The starting design is a 90-residue minibinder that lays two of its helices against a histidine phosphatase family protein from Propionibacteriales.

Target sequence: MRHGKAEQFAASDHERRLTERGVADATEAGRWVRAHDKLPDHALVSSAQRTLGTWAAFADGAGCDLEPVVDRALYSAGTDAALEILRTVPADAARVIVIGHNPTMAYLVHLLDDGGADPEVFAEVSAGYPTSALAVLEVESPWDQLDVAGARIAAFHVGRG

Starting binder sequence: QSSERERRKRKLLNALRHFIALFREEMSNSASSDDDSDDSDVSDDDSADEEFFEDEFFKHIIRKFIRYFERSGVTLTEDELLALIREYLQ

Modelled complex:
């Protein structure tokens, strides 16, 4: 999931906060996830204020009380580093959400894609990965064995409150 | 049937266009960009264009587009798709 819409200015880029639109959009994404039976049991969240705010709004909309793993490495991660972080997910986790930044969130979806998605869903993901975009991927491998082309894109939803 | 195939083709071509624009921008920017602007215009840098055609991640994604085109009833060779991409960059 890419973070919600953030304010353009803050003391630093890391400290930029969600707008009211960003909160509403992330909250709706959480409601969508609950309505489609996609609630996570593990969360990886970048340390930036806007990704923390996105998680808080998402969790509120989903009605879930899950403690996220906050990881500063996700703030600066390239696509390969984000895959390495995914491999650290506990083996017993059934569904993980990653909340981070572009281009890494968009590129991670493409890296993991095995080519087996509905072509219309693939086209939607590829046509843009806006704020509060959520791609759902199906993974058959253990997390520590997740690799390039190791998942199937099952759905794409853009949170809009 | 043929109108459905043509619609899927246009959707994939539009997706390709947006992906190429995003990837070109990222190749020109050495720093990680956290761009929150809606539908930002991509800055063109012709000096970088040939470098991203050699990028292995780019090649991987282009082969994936060929697969999705084929599954949508559109057969494109890699050379034909690269030719379309070069037209998009003009």
């Amino acid at each position: 999931m890419r973070h919600g819409k953030a304010e353009q200015f803050a003391a630093s880029d890391h400290e930029r906060r969600l707008t009211e639109r960003g909160v509403a959009d992330a909250t709706e994404a959480g409601r969508w996830v609950r309505a489609h039976d996609k609630l996570p049991d593990h969360a990886l969240v970048s340390s930036a204020q806007r990704t923390l705010g996105t998680w808080a709004a998402f969790a509120d909309g989903a009605g879930c009380d899950l403690e996220p793993v906050v990881d500063r490495a996700l703030y600066s991660a390239g696509t390969d580093a984000a895959l390495e972080i995914l491999r650290t997910v506990p083996a017993d986790a059934a569904r993980v959400i990653v909340i981070g930044h572009n281009p890494t969130m968009a590129y991670l979806v493409h890296l993991l894609d095995d080519g087996g998605a509905d072509p219309e869903v693939f086209a939607e993901v590829s046509a843009g990965y806006p704020t509060s975009a959520l791609a759902v991927l199906e993974v058959e491998s253990p997390w520590d064995q997740l690799d390039v082309a190791g998942a199937r894109i099952a759905a794409f939803h853009v949170g809009r409150g | 049937q043929s109108s459905e195939r043509e619609r899927r083709k246009r959707k994939l071509l539009n997706a390709l266009r947006h992906f190429i624009a995003l990837f070109r921008e990222e190749m020109s920017n050495s720093a990680s960009s956290d761009d929150d602007s809606d539908d930002s215009d991509v800055s063109d840098d012709d000096s970088a264009d040939e470098e991203f055609f050699e990028d292995e991640f780019f090649k991987h994604i282009i082969r994936k587009f060929i697969r999705y085109f084929e599954r949508s009833g559109v057969t494109l060779t890699e050379d034909e798709l690269l030719a379309l991409i070069r037209e998009y960059l003009q």

Binder helix 1 runs along the target from Glu120 and Phe122 to Tyr107 and Pro103. Helix 4 lies against the target's Tyr107, His110, Leu111 and Phe122, and along the loop that begins at Asp113. An acidic binder loop reaches toward arginines elsewhere on the target. All structures and outcomes here are computed predictions; no binding has been measured. Each round makes a swap in the current lead, the best design so far, and is judged against it.

Round 1 is F65L, and predicted affinity goes down. In helix 4, Phe65 rests against the target's Phe122. Leucine still reaches that ring, but the binder's Lys64 loses its hydrogen bond to the backbone of target Asp113, and new contacts from binder Phe57 and His60 do not compensate. The smaller, nonaromatic side chain probably fits Phe122 less well.

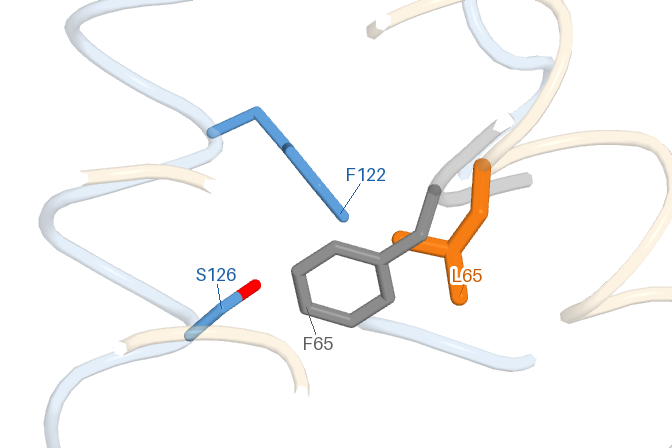
F65L beside target Phe122 and Ser126, with the old side chain gray, the new one orange and target residues blue. Dashes in these pictures mark polar contacts in a single prediction; the text goes by what most predictions agree on, which may be fewer bonds.

Round 2 makes F65V, and modelled engagement with the target likely fades. Valine also touches Phe122, and the same Lys64 hydrogen bond disappears. Taken together, the leucine and valine results suggest that being hydrophobic is not enough here: the size or flat face of the ring seems to matter.

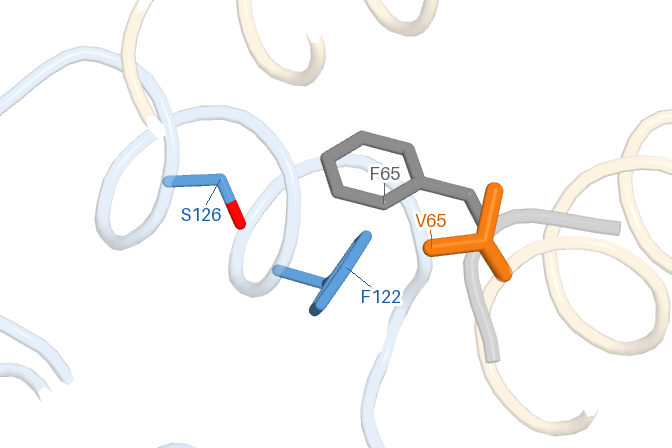
F65V with target Phe122 and Ser126.

In round 3, the D36N variant is expected to bind about as tightly as the current lead. Asp36, in the binder's acidic loop, forms a salt bridge with target Arg2. Neutral asparagine keeps no steady contact, so that bridge appears to be worth little.

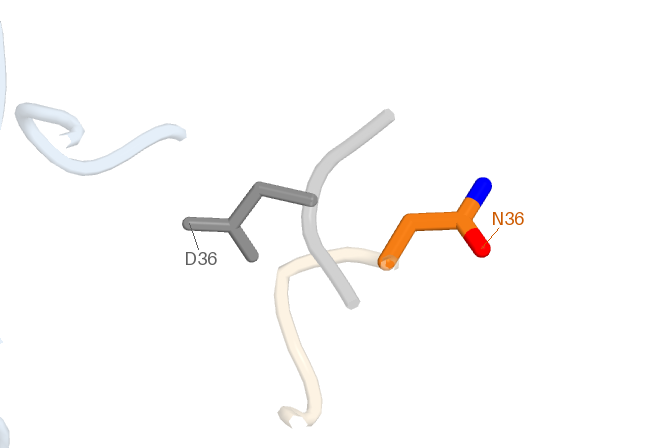
D36N, with the old binder laid onto the new pose and no target residue close enough to draw.

With D36P in round 4, predicted affinity stays about the same. Proline also gives up the Arg2 bridge, and it constrains the backbone besides. A charge pair on a presumably flexible, wet loop can look attractive while adding little. Asp36 stays.

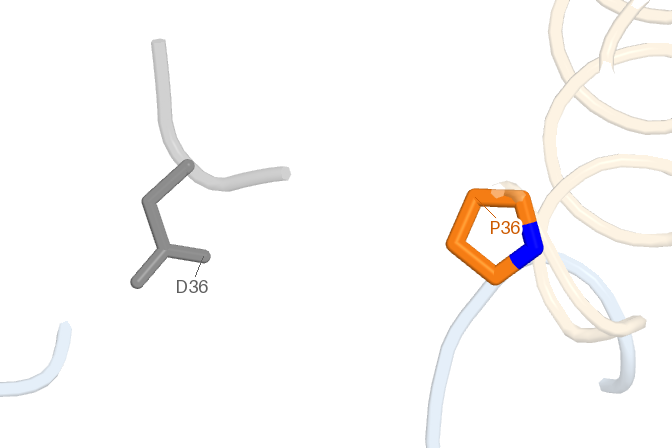
D36P, with the old binder laid onto the new pose and no target residue within drawing range.

Round 5 brings I61V, and engagement is predicted to intensify. This helix 4 position touches target His110 both before and after losing a methyl group. Nearby, binder Phe57 now reaches His110, and binder His60 hydrogen-bonds to the backbone of His110 and Leu111, while Lys64 lets go of His110. The smaller residue may let the helix settle better, although those same gains accompany F65L and cannot guarantee an improvement. Val61 is carried forward.

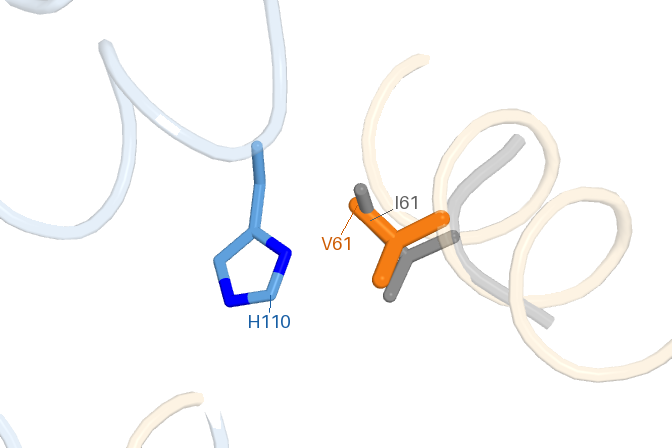
I61V next to target His110.

In round 6, the Y68R variant is predicted to bind far less tightly than the current lead. Tyr68 in helix 4 hydrogen-bonds to target Asp113 and the backbone of Ala117, while nestling among Gly115, Pro119 and Phe122. With arginine, the model cannot place the binder reliably, so there are no new contacts to read. A flexible, charged chain presumably cannot replace a rigid ring that both fills this niche and positions a hydroxyl.

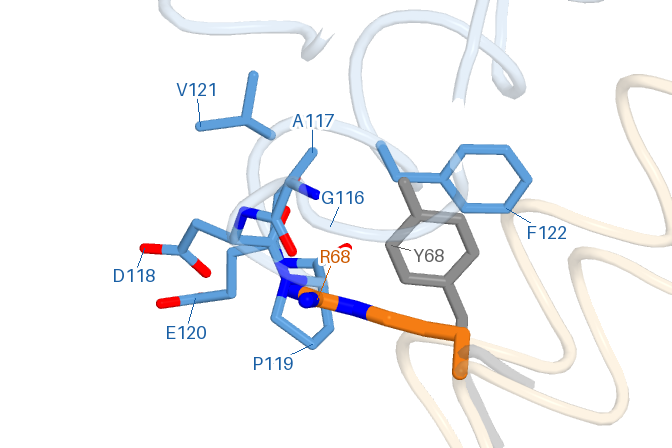
Y68R laid onto the earlier design's pose, with the target stretch from Gly116 to Phe122.

Round 7 is A15Y, and predicted affinity goes down sharply. Ala15 in helix 1 sits close against target Ala123 and Ser126. The tyrosine variant has no trustworthy pose. The likely cause is crowding: where two helices approach this closely, a methyl group fits and a large ring would push them apart.

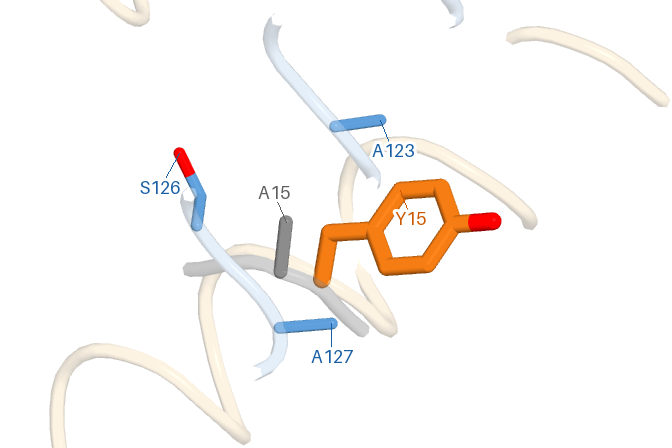
A15Y with target Ala123, Ser126 and Ala127.

With R67D in round 8, engagement is expected to fade. In the current lead, Arg67 of helix 4 hydrogen-bonds to the backbone of target Asp114 and touches Gly115. Aspartate holds neither, and binder His60 and Arg71 also lose a contact with Leu111 and Gly116, respectively. Aspartate is short, cannot donate that hydrogen bond, and may be repelled by this acidic loop.

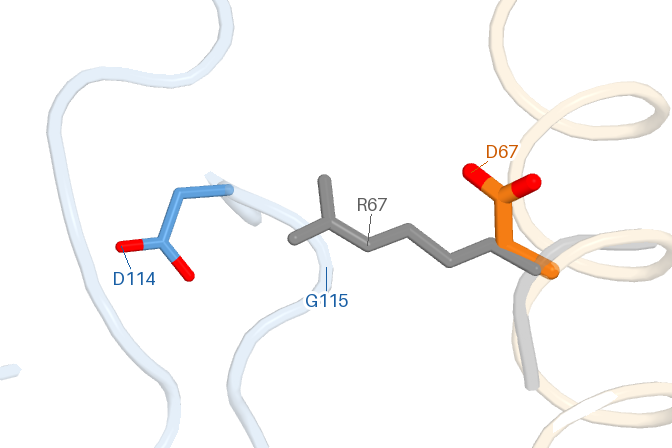
R67D near target Asp114 and Gly115.

In round 9, the K64N variant is predicted to bind more tightly than the current lead. Lys64 in helix 4 hydrogen-bonds to the backbone of target Asp113 and brushes Asp114 and Gly115. Asparagine bonds to both the backbone and the side chain of Asp113, and binder His60 now bonds to that backbone too, though binder Phe23 leaves Tyr107. A short, well-placed amide seems to serve better than a long positive chain, even beside an acid. Asn64 joins Val61 in the current lead.

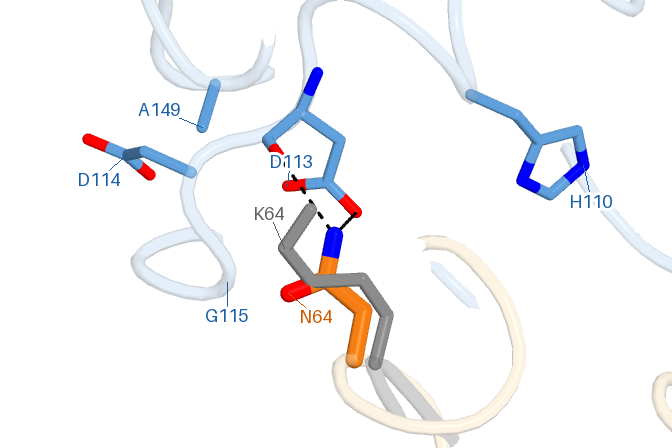
K64N among target His110, Asp113, Asp114, Gly115 and Ala149.

Round 10 makes N29M, and predicted affinity is essentially unchanged. Neither side chain at this helix 1 position touches the target steadily, so the added hydrophobic surface apparently finds no partner. Asn29 stays.

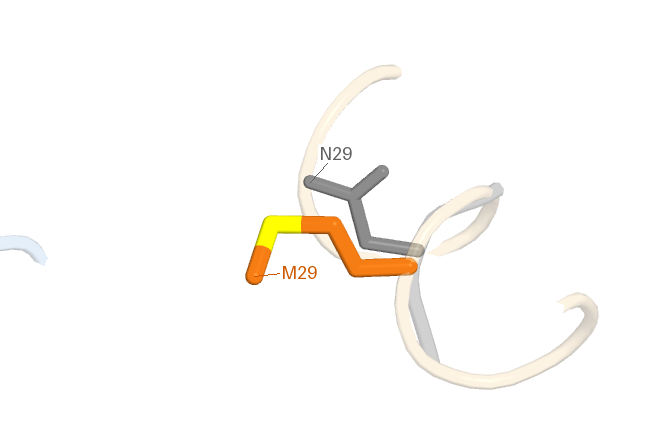
N29M, with no target residue near enough to draw.

With R8M in round 11, modelled engagement likely intensifies. Arg8 in helix 1 only grazes target Glu120, whereas methionine lies against both Pro119 and Glu120. The proline ring and the carbon stem of glutamate offer nonpolar surface, which a pliable, uncharged side chain probably covers well. Met8 is carried forward.

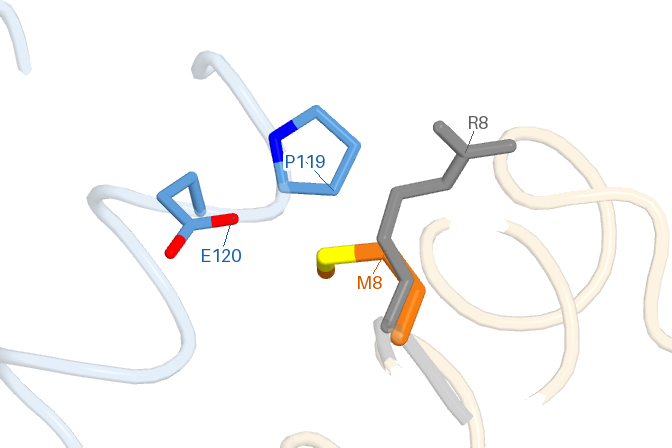
R8M with target Pro119 and Glu120.

In round 12, the R71L variant is expected to bind about as tightly as the current lead. Arg71 in helix 4 hydrogen-bonds to the backbone of target Gly115 and Ala117 and rests on Gly116 and Pro119. Leucine merely skims Gly115 and Pro119, but binder Arg67 picks up a bond to the Gly115 backbone, which may offset part of the loss.

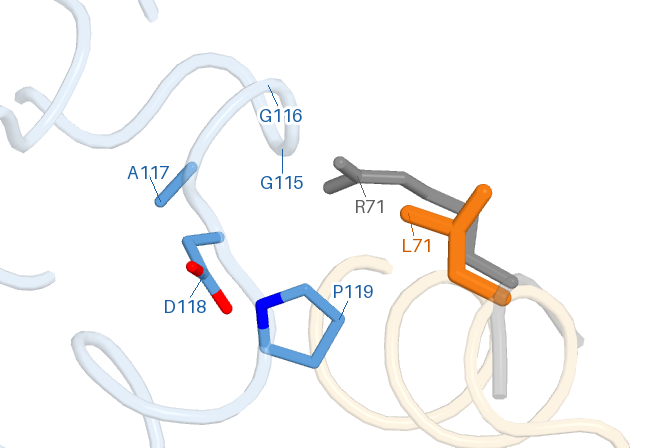
R71L beside the target stretch from Gly115 to Pro119.

Round 13 is R7Y, and predicted affinity holds about level. In the current lead, Arg7 of helix 1 forms a salt bridge with target Glu120. Tyrosine supplies a hydrogen bond to the same residue, so a neutral donor seems to be an even trade for the charge. Arg7 stays.

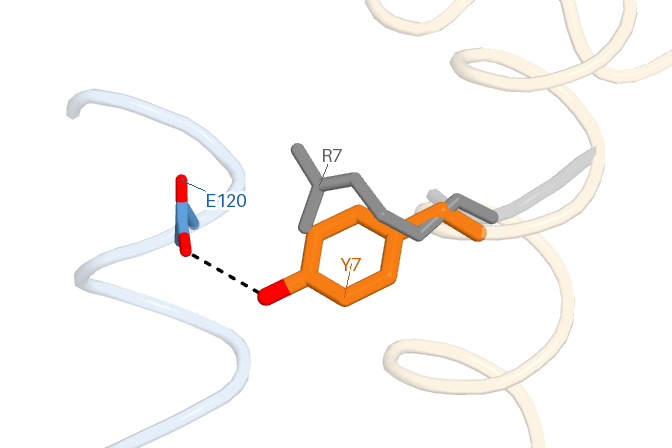
R7Y with target Glu120.

With M8F in round 14, engagement is predicted to fade. Phenylalanine keeps methionine's contacts with target Pro119 and Glu120 and extends to Ala123, which binder Leu12 now touches too. However, Arg7 loses its salt bridge to Glu120. The rigid ring may disturb its neighbours where methionine can bend. Notice that touching more of the target need not improve the prediction.

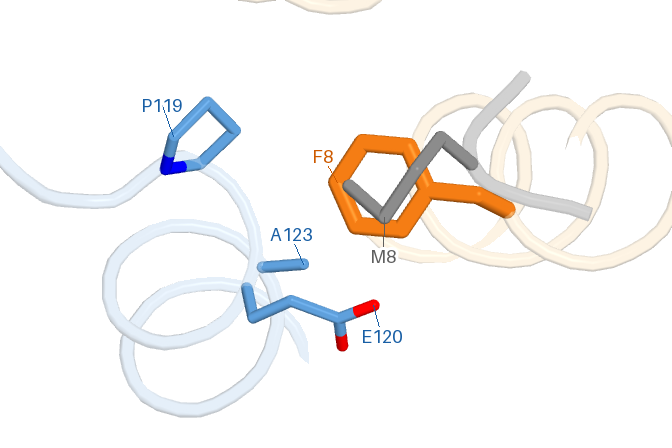
M8F with target Pro119, Glu120 and Ala123.

In round 15, the R71I variant roughly matches the current lead in predicted binding. Isoleucine keeps the contact with target Pro119 and gives up arginine's hydrogen bonds to the loop backbone. As leucine is also tolerated, those bonds appear dispensable, perhaps because water can satisfy the same groups. Arg71 stays.

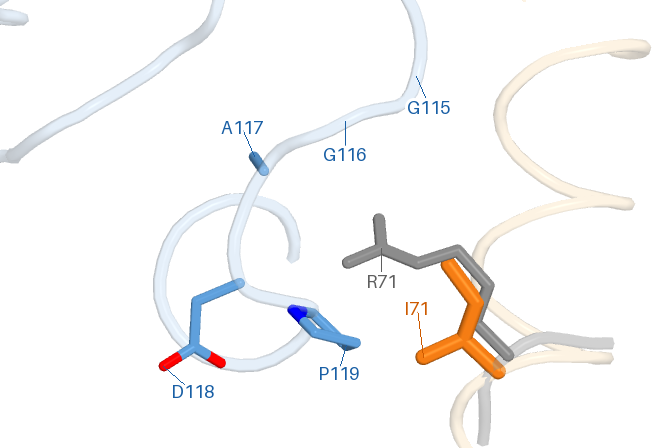
R71I beside target Gly115 through Pro119.

Round 16 makes L22K, and predicted affinity stays about the same. Leu22 in helix 1 leans on target Tyr107 and hydrogen-bonds to it through the binder's backbone. Lysine hardly reaches that residue, and binder Glu26 loses it too. In exchange, binder Phe23 returns to Tyr107 and His18 bonds to the backbone of target Ala127, so the changes may cancel. Leu22 stays.

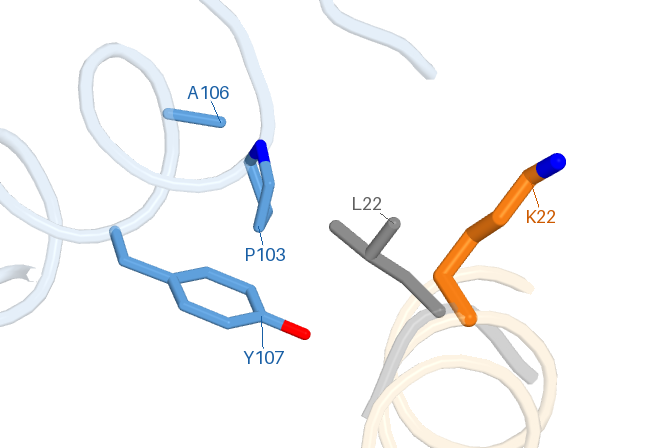
L22K with target Pro103, Ala106 and Tyr107.

With L12P in round 17, engagement is expected to fade a great deal. Leu12 in helix 1 sits against target Phe122, and proline makes no lasting contact. Binder Met8 also comes away from Pro119 and Glu120, and the Arg7 salt bridge breaks. Proline lacks the backbone hydrogen a helix needs, so the loss probably reflects a distorted helix as well as the missing leucine.

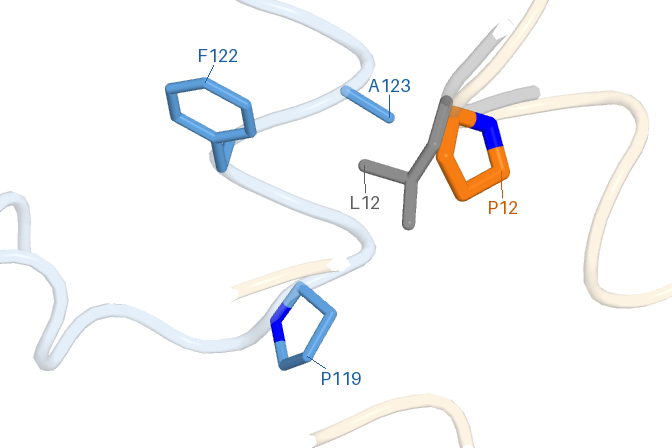
L12P with target Pro119, Phe122 and Ala123.

The best design overall is R8M/I61V/K64N. It is predicted to bind far better than the starting design, and its interface is modelled with confidence.

Final binder sequence: QSSERERMKRKLLNALRHFIALFREEMSNSASSDDDSDDSDVSDDDSADEEFFEDEFFKHVIRNFIRYFERSGVTLTEDELLALIREYLQ

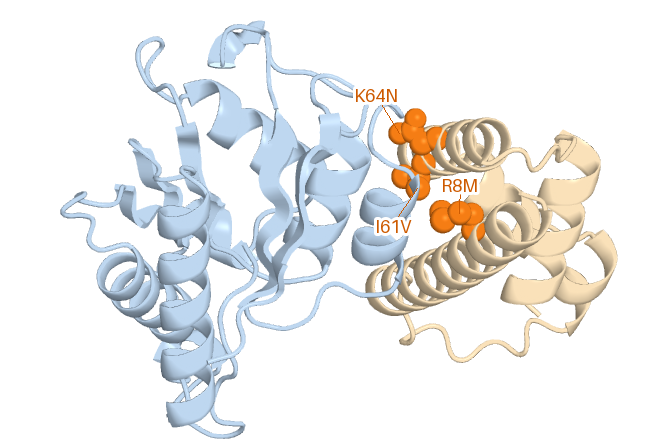
The whole final complex, with the target pale blue, the binder pale orange and the side chains that differ from the start as orange spheres.

For this target, the predictions favor a close fit around Phe122 and well-placed hydrogen bonds to the Asp113 loop. On binder helix 4, that means the aromatic Phe65 and Tyr68, a compact valine at 61 against target His110, and a short amide at 64 facing Asp113, with arginine preferred to aspartate at 67. On helix 1, they favor a flexible hydrophobe at 8 over target Pro119 and Glu120, leucine at 12 in an unbroken helix, and a small residue at 15. Binder Phe19, Phe57 and His60 line the target's Tyr107, His110 and Leu111 patch, but their importance is untested.

Binder positions 7, 22, 29, 36 and 71 tolerate the swaps tried, with no clear predicted gain. The predictions argue most strongly against bulk at 15, proline at 12 and arginine in place of Tyr68, and also against smaller aliphatic residues at 65, an acid at 67 and a rigid ring in place of Met8.